User: The target is YhaI, an uncharacterized Bacillus subtilis protein: MDSMDHRIERLEYYIQLLVKTVDMDRYPFYALLIDKGLSKEEGEAVMRICDELSEELATQKAQGFVTFDKLLALFAGQLNEKLDVHETIFALYEQGLYQELMEVFIDIMKHFD

The starting antibody Fv is: VH: QVQLQESGPGLVKPSETLSLTCTVSGFGLEFQSSHWVRQAPGKGLEWLGVIGSNGETEYNTPFTSRLTISVDTSKNQFSLKLSSVTAADTAVYYCARRLPSGTLHWGQGTLVTVSS VL: EIVLTQSPDFQSVTPKEKVTITCRASQSVGYRLHWYQQKPDQSPKLLIKHAFLRASGIPSRFSGSGSGTDFTLTINSLEAEDAATYYCQQSYSKPLTFGQGTKLEIK

Here is the predicted structure of the unmutated complex.
């Protein structure tokens, strides 16, 4: 019979073994989620925000829009409070996630002095 | 929340091995790479090497024959050993942890003097 | 390895003046270029991350710009407390490298 504490210790050990096979410097977004202590539900919510805004970006581009400041505002307004908006954008970008959306966001951010 | 503390002898004799330990409080070493950087008095920052979360090491070229970086994840510690030291190795030694942003979170630094 | 070359090496500046420090990378680092301030007997302190984002608690007189190979740190209206040495650092590839430093003196 495994106690909850015993199961946690075993899972922590398994994670330690797995981390030895991975260069986490290549995964800045996952590292950010871990560093800030986001739960599974919270981390999945960040991905859903990006999914929805990526679809909206594609729709707006198809409609002829060339500026997307509103999408960045929506991202910032919906992002989990544990995460910094700009840091999260760069973490996603550098990990290769949601590249088109993140490129748009970075371009907008460069205009803010 | 996360803190790094260097520890070890402040005085080392020439030709001996300089040995330092960095203790990381808070989040564990297994997720982020761990670095050593030094600064000789009045000089710039000199990167010594890194041990990654996967245990892979990389050393700055001038130090490849003398430097060993290791990690003990069970104690949240990583260590530096620099063999065959001379007066030129006198410096403040910093441990640092790479954050997800790619920036470094620095320890306070410890002065190591190489002198008879 | 990626070499970072800072300019100038040293600058003596009157308070309230604008200071510009540059960092040039030997190959593109995208936005993975960061700036630190180091005062005597202290650890480096993060000023700017990702070329242009101020770190938490950094006064608005500090700003950064650039991408790729050419980067600039600007200090508007220099204050006496800004006397320090400034370093750029890239995180694009291993090994992580630093510029040689720019020392600012206030007078």
């Amino acid at each position: 019979m495994d106690s909850m504490d015993h199961r946690i210790e075993r899972l922590e050990y398994y994670i330690q073994l797995l981390v030895k096979t991975v260069d986490m410097d290549r995964y800045p977004f996952y590292a950010l989620l871990i560093d800030k202590g986001l739960s599974k539900e919270e981390g999945e919510a960040v991905m859903r925000i990006c999914d929805e805004l990526s679809e909206e970006l594609a729709t707006q581009k198809a409609q002829g829009f060339v500026t997307f400041d509103k999408l960045l505002a929506l991202f910032a307004g919906q992002l989990n409070e544990k995460l910094d908006v700009h840091e999260t954008i760069f973490a996603l970008y550098e990990q290769g996630l949601y590249q088109e959306l993140m490129e748009v966001f970075i371009d907008i951010m460069k205009h803010f002095d | 929340q996360v803190q790094l503390q260097e520890s070890g002898p402040g005085l080392v004799k020439p030709s001996e091995t300089l040995s330092l330990t960095c203790t990381v409080s808070g989040f564990g070493l297994e997720f982020q790479s761990s670095h050593w950087v030094r600064q000789a008095p009045g000089k710039g920052l000199e990167w010594l090497g890194v041990i990654g979360s996967n245990g892979e090491t990389e050393y700055n070229t001038p130090f490849t024959s003398r430097l060993t970086i290791s990690v003990d994840t069970s104690k949240n510690q990583f260590s530096l050993k620099l063999s065959s030291v001379t007066a030129a190795d006198t410096a403040v030694y910093y441990c640092a942890r790479r954050l997800p942003s790619g920036t470094l979170h620095w320890g306070q630094g410890t002065l190591v003097t190489v002198s008879s | 390895e990626i070499v970072l070359t800072q300019s100038p090496d040293f600058q003596s500046v009157t308070p309230k003046e604008k200071v510009t420090i540059t960092c040039r990378a030997s190959q593109s680092v995208g936005y993975r270029l960061h700036w630190y301030q180091q005062k005597p007997d202290q650890s480096p302190k993060l000023l700017i991350k990702h070329a242009f984002l101020r770190a938490s608690g950094i006064p608005s007189r500090f700003s950064g710009s650039g991408s790729g190979t050419d980067f600039t740190l600007t200090i508007n209206s220099l204050e006496a407390e800004d006397a320090a040495t400034y370093y750029c650092q890239q995180s694009y590839s291993k090994p992580l490298t630093f510029g040689q430093g720019t020392k600012l003196e206030i007078k």

Where do they meet?

Advisor: On a mostly helical site. The heavy chain covers target residues from Ile15 to Ile34, while the light chain surrounds Phe90 and Glu94. All structures and outcomes here are computed, not measured. Numbering is sequential along each chain, and residues without a chain label are the target's.

User: Suppose we introduce leucine in place of heavy-chain Phe31, phenylalanine in place of heavy-chain Asn54 and arginine in place of light-chain His50. The originals touch Ile15/Val19/Ile34, Lys20/Val22 and Phe90/Glu94, respectively. What happens?

Advisor: Little change is predicted. The pose shifts: leucine keeps only Ile34, phenylalanine meets Gln16, Val19 and Lys20, and arginine salt-bridges Glu94. Gains may offset losses.

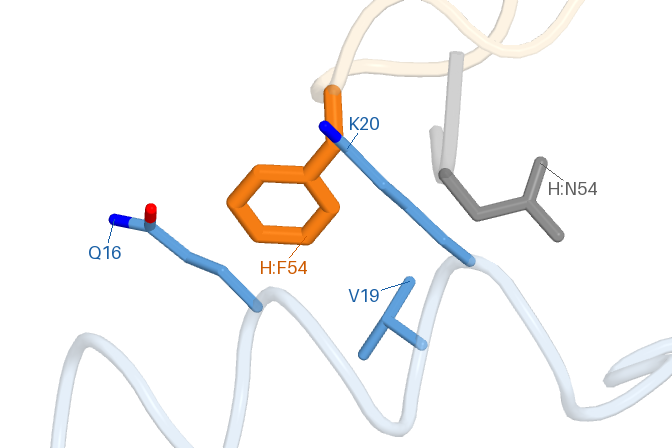
Phenylalanine (orange) in place of heavy-chain Asn54 (gray, overlaid on the new pose), with target Gln16, Val19 and Lys20 (blue). Dashes in these pictures mark polar contacts in a single prediction; the discussion ignores those that don't recur across predictions.

User: Does binding weaken with isoleucine in place of heavy-chain Glu30, arginine in place of heavy-chain Gln32 and tyrosine in place of light-chain Lys94? Glutamate grazes Val19, glutamine lacks steady contacts, and lysine salt-bridges Asp23 and Asp25.

Advisor: Not weaker, just equivalent in prediction. Arginine gains an Asp35 salt bridge, perhaps compensating for tyrosine, which only hydrogen-bonds Asp25.

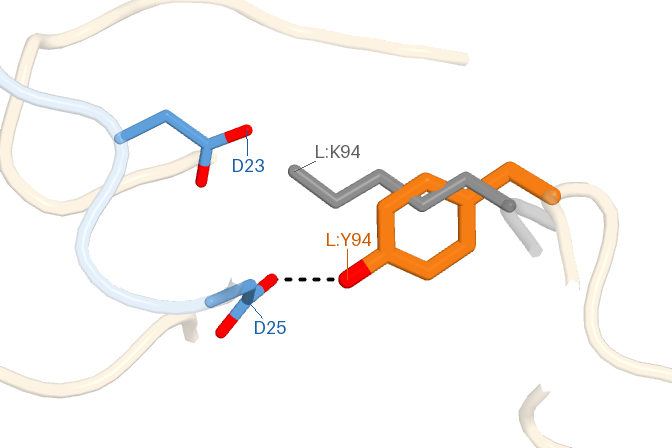
Tyrosine in place of light-chain Lys94, with Asp23 and Asp25.

User: Is arginine in place of heavy-chain Ser101, with tryptophan in place of light-chain Tyr31, worth pursuing? Serine brushes Glu94; tyrosine contacts Phe90 and Ile106 and hydrogen-bonds Lys110.

Advisor: No, predicted binding is worse. Arginine pairs with Glu87, but the Lys110 hydrogen bond and light-chain Arg32's salt bridge to Glu94 disappear, possibly costing more.

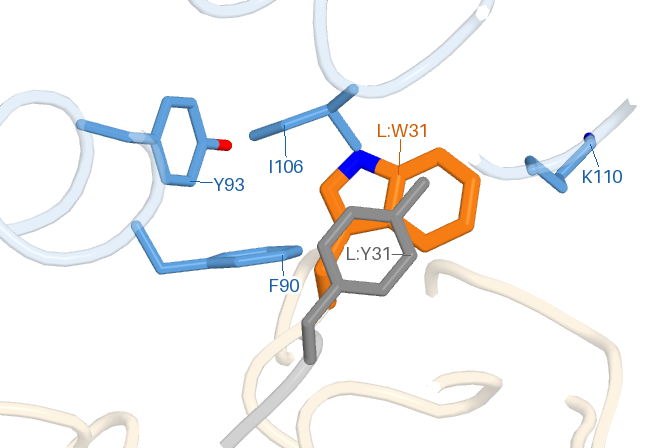
Tryptophan in place of light-chain Tyr31, with Phe90, Tyr93 and Lys110.

User: Is a candidate with glutamine in place of heavy-chain Glu30, arginine in place of heavy-chain Gln32 and leucine in place of light-chain Arg54 a poorer binder? Of the originals, only glutamate grazes the target, at Val19.

Advisor: No, it is predicted to bind better and becomes the parent. Arginine salt-bridges Asp35, glutamine grazes Val19, and leucine has no steady partner. Charge pairing may help, though no mutation is isolated.

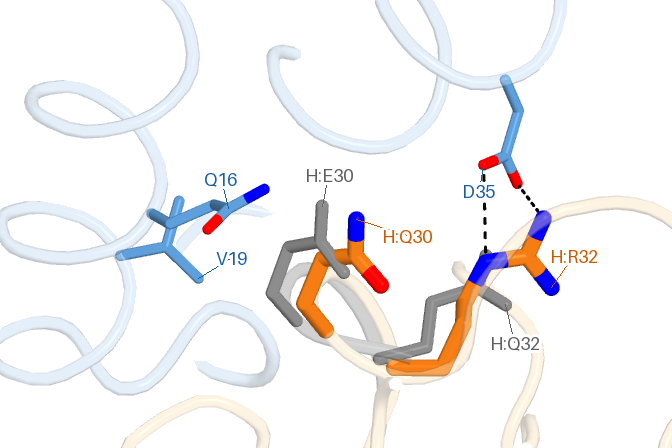
Arginine and glutamine in place of heavy-chain Gln32 and Glu30, with target Val19 and Asp35.

User: Suppose we put aspartate in place of heavy-chain Pro100, and leucine and asparagine in place of light-chain His50 and Leu53? The originals contact Pro28/Ala31, Phe90/Glu94 and His86/Phe90/Met109.

Advisor: Predicted binding weakens sharply. No reliable pose emerges, so contacts cannot explain why.

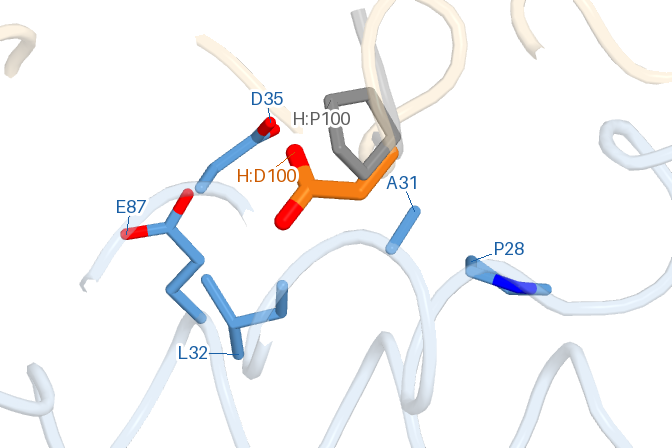
Aspartate in place of heavy-chain Pro100, with Pro28, Ala31 and Asp35.

User: Do serine and glutamate in place of heavy-chain Gly52 and Gly55 weaken binding? Neither glycine makes lasting contact.

Advisor: It is predicted to be slightly stronger, in fact, making this the parent. Serine barely reaches Asp23, and glutamate Lys20, suggesting weak polar attraction.

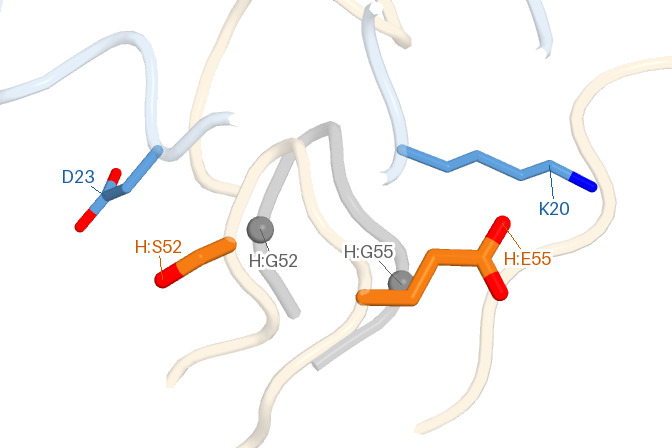
Serine and glutamate in place of heavy-chain Gly52 and Gly55, with target Lys20 and Asp23.

User: Are serine and phenylalanine in place of heavy-chain Phe31 and Asn54, plus tyrosine in place of light-chain Lys94, worth pursuing? The originals touch Val19, Lys20/Val22/Asp23 and Asp23/Asp25.

Advisor: No, modelled binding is worse. Phenylalanine adds Thr21 and tyrosine hydrogen-bonds Asp25, but serine merely skims Val19, so lost hydrophobic packing may matter.

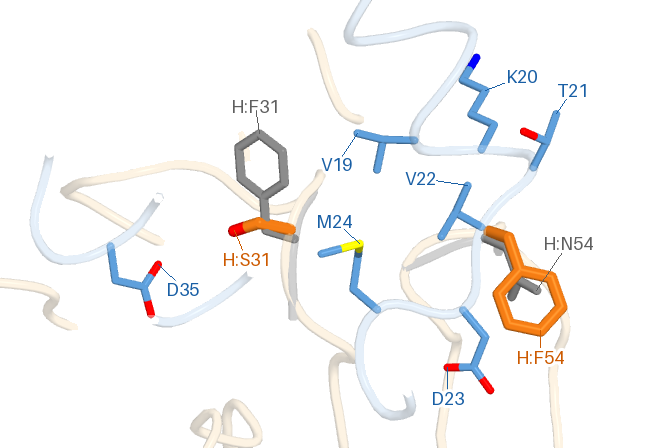
Serine and phenylalanine in place of heavy-chain Phe31 and Asn54, with target Val19 through Met24.

User: Is the binder poorer with glutamate and glutamine back in place of heavy-chain Gln30 and Arg32? These brush Val19 and salt-bridge Asp35, respectively.

Advisor: No, it is computed to be equivalent, and the parent stays. Glutamine only grazes Asp35, but heavy-chain Arg97 takes over the salt bridge, possibly compensating.

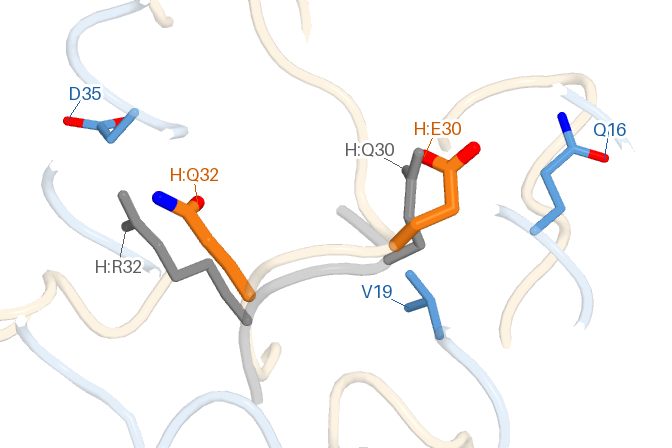
Glutamate and glutamine in place of heavy-chain Gln30 and Arg32, with target Val19 and Asp35.

User: What happens with isoleucine and tryptophan in place of heavy-chain Asn54 and Pro100, and valine in place of light-chain His50? The originals meet Lys20/Val22/Asp23, Pro28/Ala31 and Phe90/Glu94.

Advisor: Binding is expected to weaken greatly. Tryptophan might be too bulky, but the pose is too uncertain to tell.

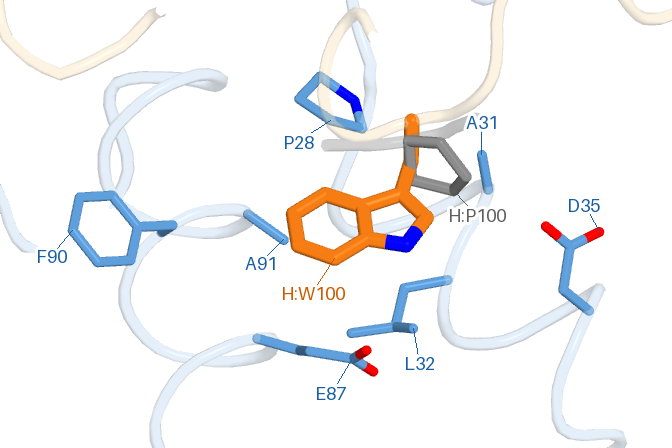
Tryptophan in place of heavy-chain Pro100, with Pro28, Ala31 and Leu32.

User: Would lysine in place of heavy-chain Ser52, with tryptophan and lysine in place of light-chain Tyr31 and Arg32, weaken binding? Serine grazes Asp23, tyrosine hydrogen-bonds Lys110, and arginine salt-bridges Glu94.

Advisor: Yes, slightly, in prediction. Packing survives, but both polar bonds vanish, which probably explains the dip.

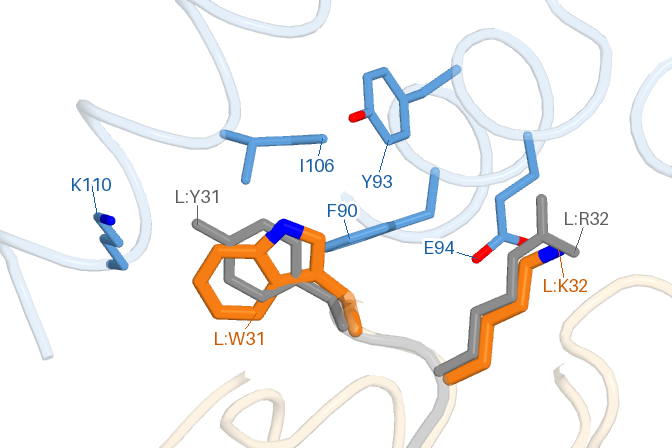
Tryptophan and lysine in place of light-chain Tyr31 and Arg32, with target Glu94 and Lys110.

User: Should we pursue proline and glycine in place of heavy-chain Arg32 and Glu55, with lysine in place of light-chain Arg32? The arginines salt-bridge Asp35 and Glu94, respectively; glutamate brushes Lys20.

Advisor: No, predicted binding is far worse. Lysine keeps the Glu94 bridge, but proline trades Asp35 for Met24, glycine loses contact, and hydrogen bonds to Met24 and Asp25 disappear. Proline may distort its loop.

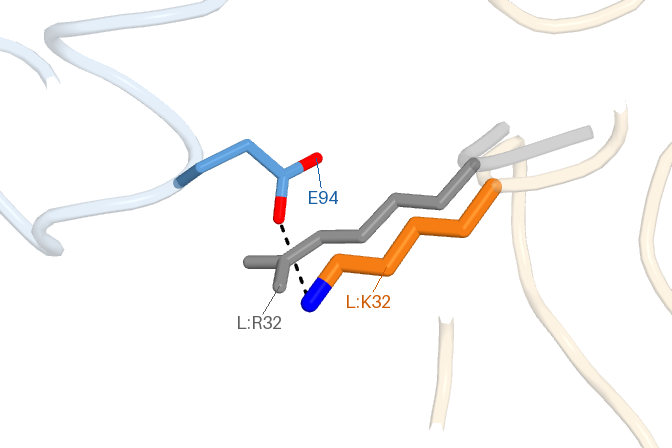
Lysine in place of light-chain Arg32, with Glu94.

User: Is a candidate with proline in place of heavy-chain Gly28, and threonine and tyrosine in place of light-chain Leu53 and Lys94, poorer? Glycine has no steady partner, leucine rests against His86/Phe90/Met109, and lysine pairs with Asp23/Asp25.

Advisor: No, it is predicted to be slightly better and becomes the parent. Threonine hydrogen-bonds His86, and tyrosine Asp25. Proline makes no lasting contact but might stiffen its loop; no single mutation can take the credit.

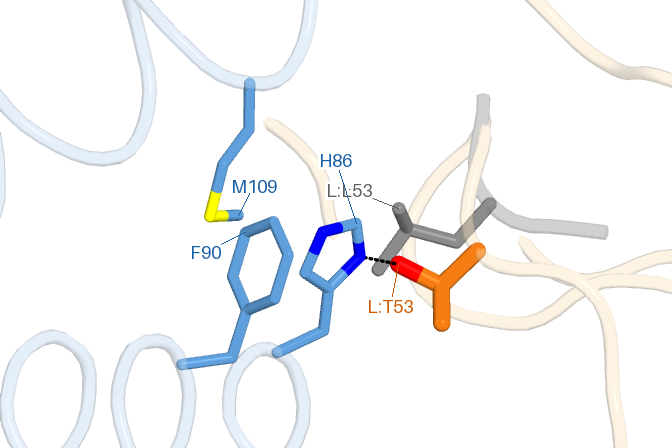
Threonine in place of light-chain Leu53, with His86, Phe90 and Met109.

User: Suppose we introduce glutamate and methionine in place of heavy-chain Asn54 and Pro100, which touch Lys20/Val22/Asp23 and Pro28/Ala31?

Advisor: Modelled binding falls steeply. Glutamate hydrogen-bonds Asp23's backbone but sits near its negative charge, suggesting repulsion. Methionine exchanges Ala31 for Leu32 and Asp35, perhaps dislodging heavy-chain Arg32 from Ala31.

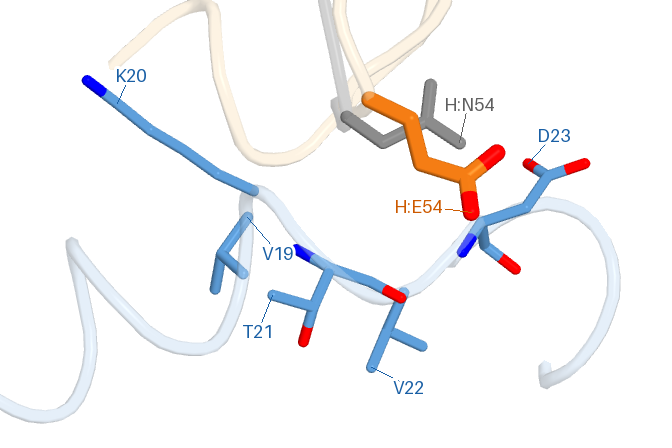
Glutamate in place of heavy-chain Asn54, with Lys20, Val22 and Asp23.

User: Is binding weaker with arginine in place of heavy-chain Ser33, and valine and glutamine in place of light-chain Phe52 and Tyr94? Serine and tyrosine hydrogen-bond Asp25; phenylalanine covers Phe90, Met109 and Lys110.

Advisor: Yes, much weaker in prediction. Arginine salt-bridges Asp23 and Asp25, but valine retains only Phe90, glutamine disengages, and heavy-chain Ser53 loses its hydrogen bonds to Val22 and Met24. Those losses likely dominate.

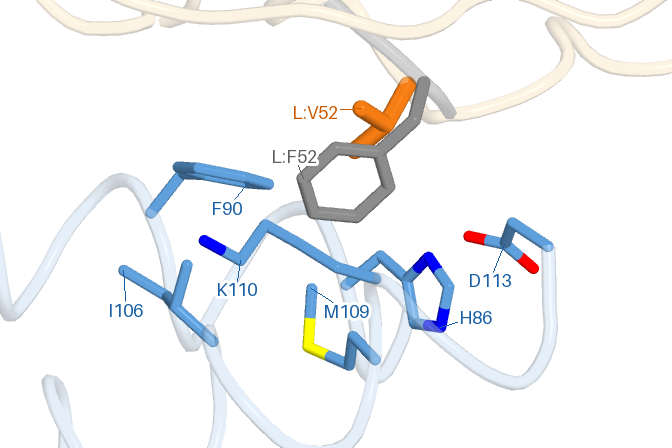
Valine in place of light-chain Phe52, with Phe90, Met109 and Lys110.

User: Is leucine in place of heavy-chain Pro100, with lysine and leucine in place of light-chain Arg32 and Phe52, worthwhile? The originals contact Pro28/Ala31, Glu94 and Phe90/Met109/Lys110.

Advisor: No, computed binding is far worse. The heavy-chain leucine swaps Pro28 for Leu32, lysine loses the salt bridge, and the light-chain leucine keeps only Lys110. Shape seems to matter beyond hydrophobicity.

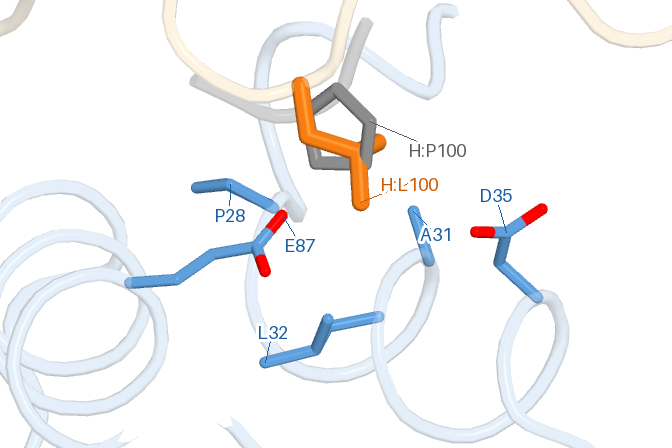
Leucine in place of heavy-chain Pro100, with Pro28, Ala31 and Leu32.

User: Is the binder poorer with glutamines in place of heavy-chain Arg32 and Glu55, and arginine in place of light-chain Leu54? The parent's arginine holds Ala31 and Asp35, its glutamate now salt-bridges Lys20, and its leucine lacks steady contacts.

Advisor: Yes, it is predicted to be poorer. Neither glutamine keeps those bonds, and heavy-chain Arg97 picking up Asp35 apparently falls short.

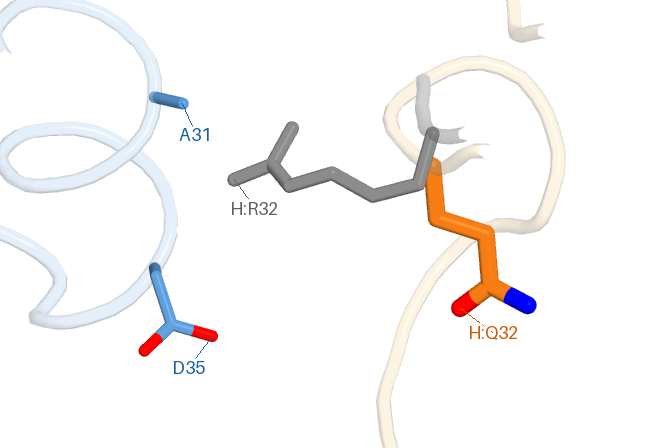
Glutamine in place of heavy-chain Arg32, with Ala31 and Asp35.

User: Suppose those same positions instead take glutamine in place of heavy-chain Arg32, glycine in place of heavy-chain Glu55 and arginine in place of light-chain Leu54?

Advisor: Binding is expected to weaken. Arginine brushes Asp113, while glutamine and glycine lack steady partners. Losing the Ala31 and Lys20 bonds is again a plausible cause.

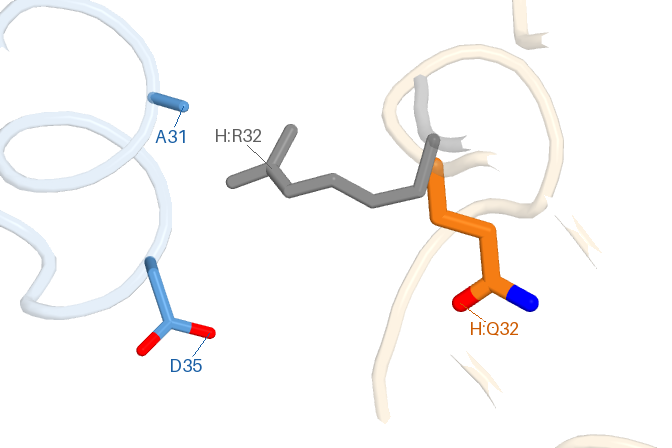
Glutamine in place of heavy-chain Arg32, with target Ala31 and Asp35.

User: Which candidate is best overall?

Advisor: The parent carrying heavy-chain Pro28, Gln30, Arg32, Ser52 and Glu55 with light-chain Thr53, Leu54 and Tyr94. It has a confident modelled interface and is predicted to bind far better than the start: VH: QVQLQESGPGLVKPSETLSLTCTVSGFPLQFRSSHWVRQAPGKGLEWLGVISSNEETEYNTPFTSRLTISVDTSKNQFSLKLSSVTAADTAVYYCARRLPSGTLHWGQGTLVTVSS VL: EIVLTQSPDFQSVTPKEKVTITCRASQSVGYRLHWYQQKPDQSPKLLIKHAFTLASGIPSRFSGSGSGTDFTLTINSLEAEDAATYYCQQSYSYPLTFGQGTKLEIK

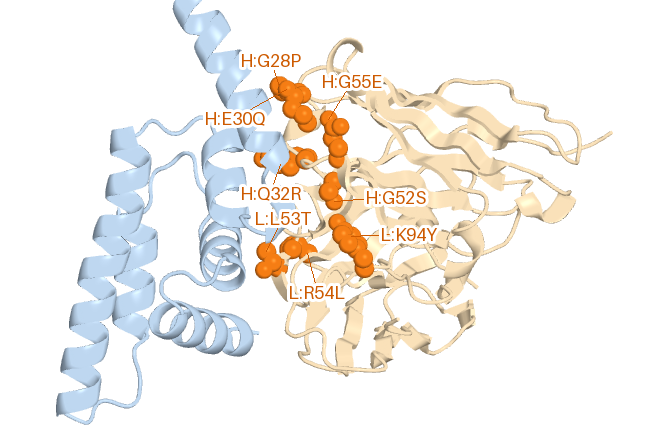
The final complex, with the target pale blue, the binder pale orange and mutated side chains as orange spheres.

User: What does this target want from a binder?

Advisor: The predictions favor complementary charges: heavy-chain Arg32, Glu55 and Arg98 facing target Asp35, Lys20 and Asp25, and light-chain Arg32 and Lys49 facing target Glu94 and Glu87. They favor aromatic rings at light-chain 31, 50 and 52 around Phe90, and at heavy-chain 31 against Ile15 and Val19. Hydroxyl side chains at heavy-chain 33 and 53 and light-chain 53 and 94 suit the hydrogen-bonding positions.

They disfavor replacing heavy-chain Pro100, shrinking light-chain Phe52, tryptophan at light-chain 31, proline at heavy-chain 32 and negative charge at heavy-chain 54. These mutations all come in combinations, so each individual preference remains an inference.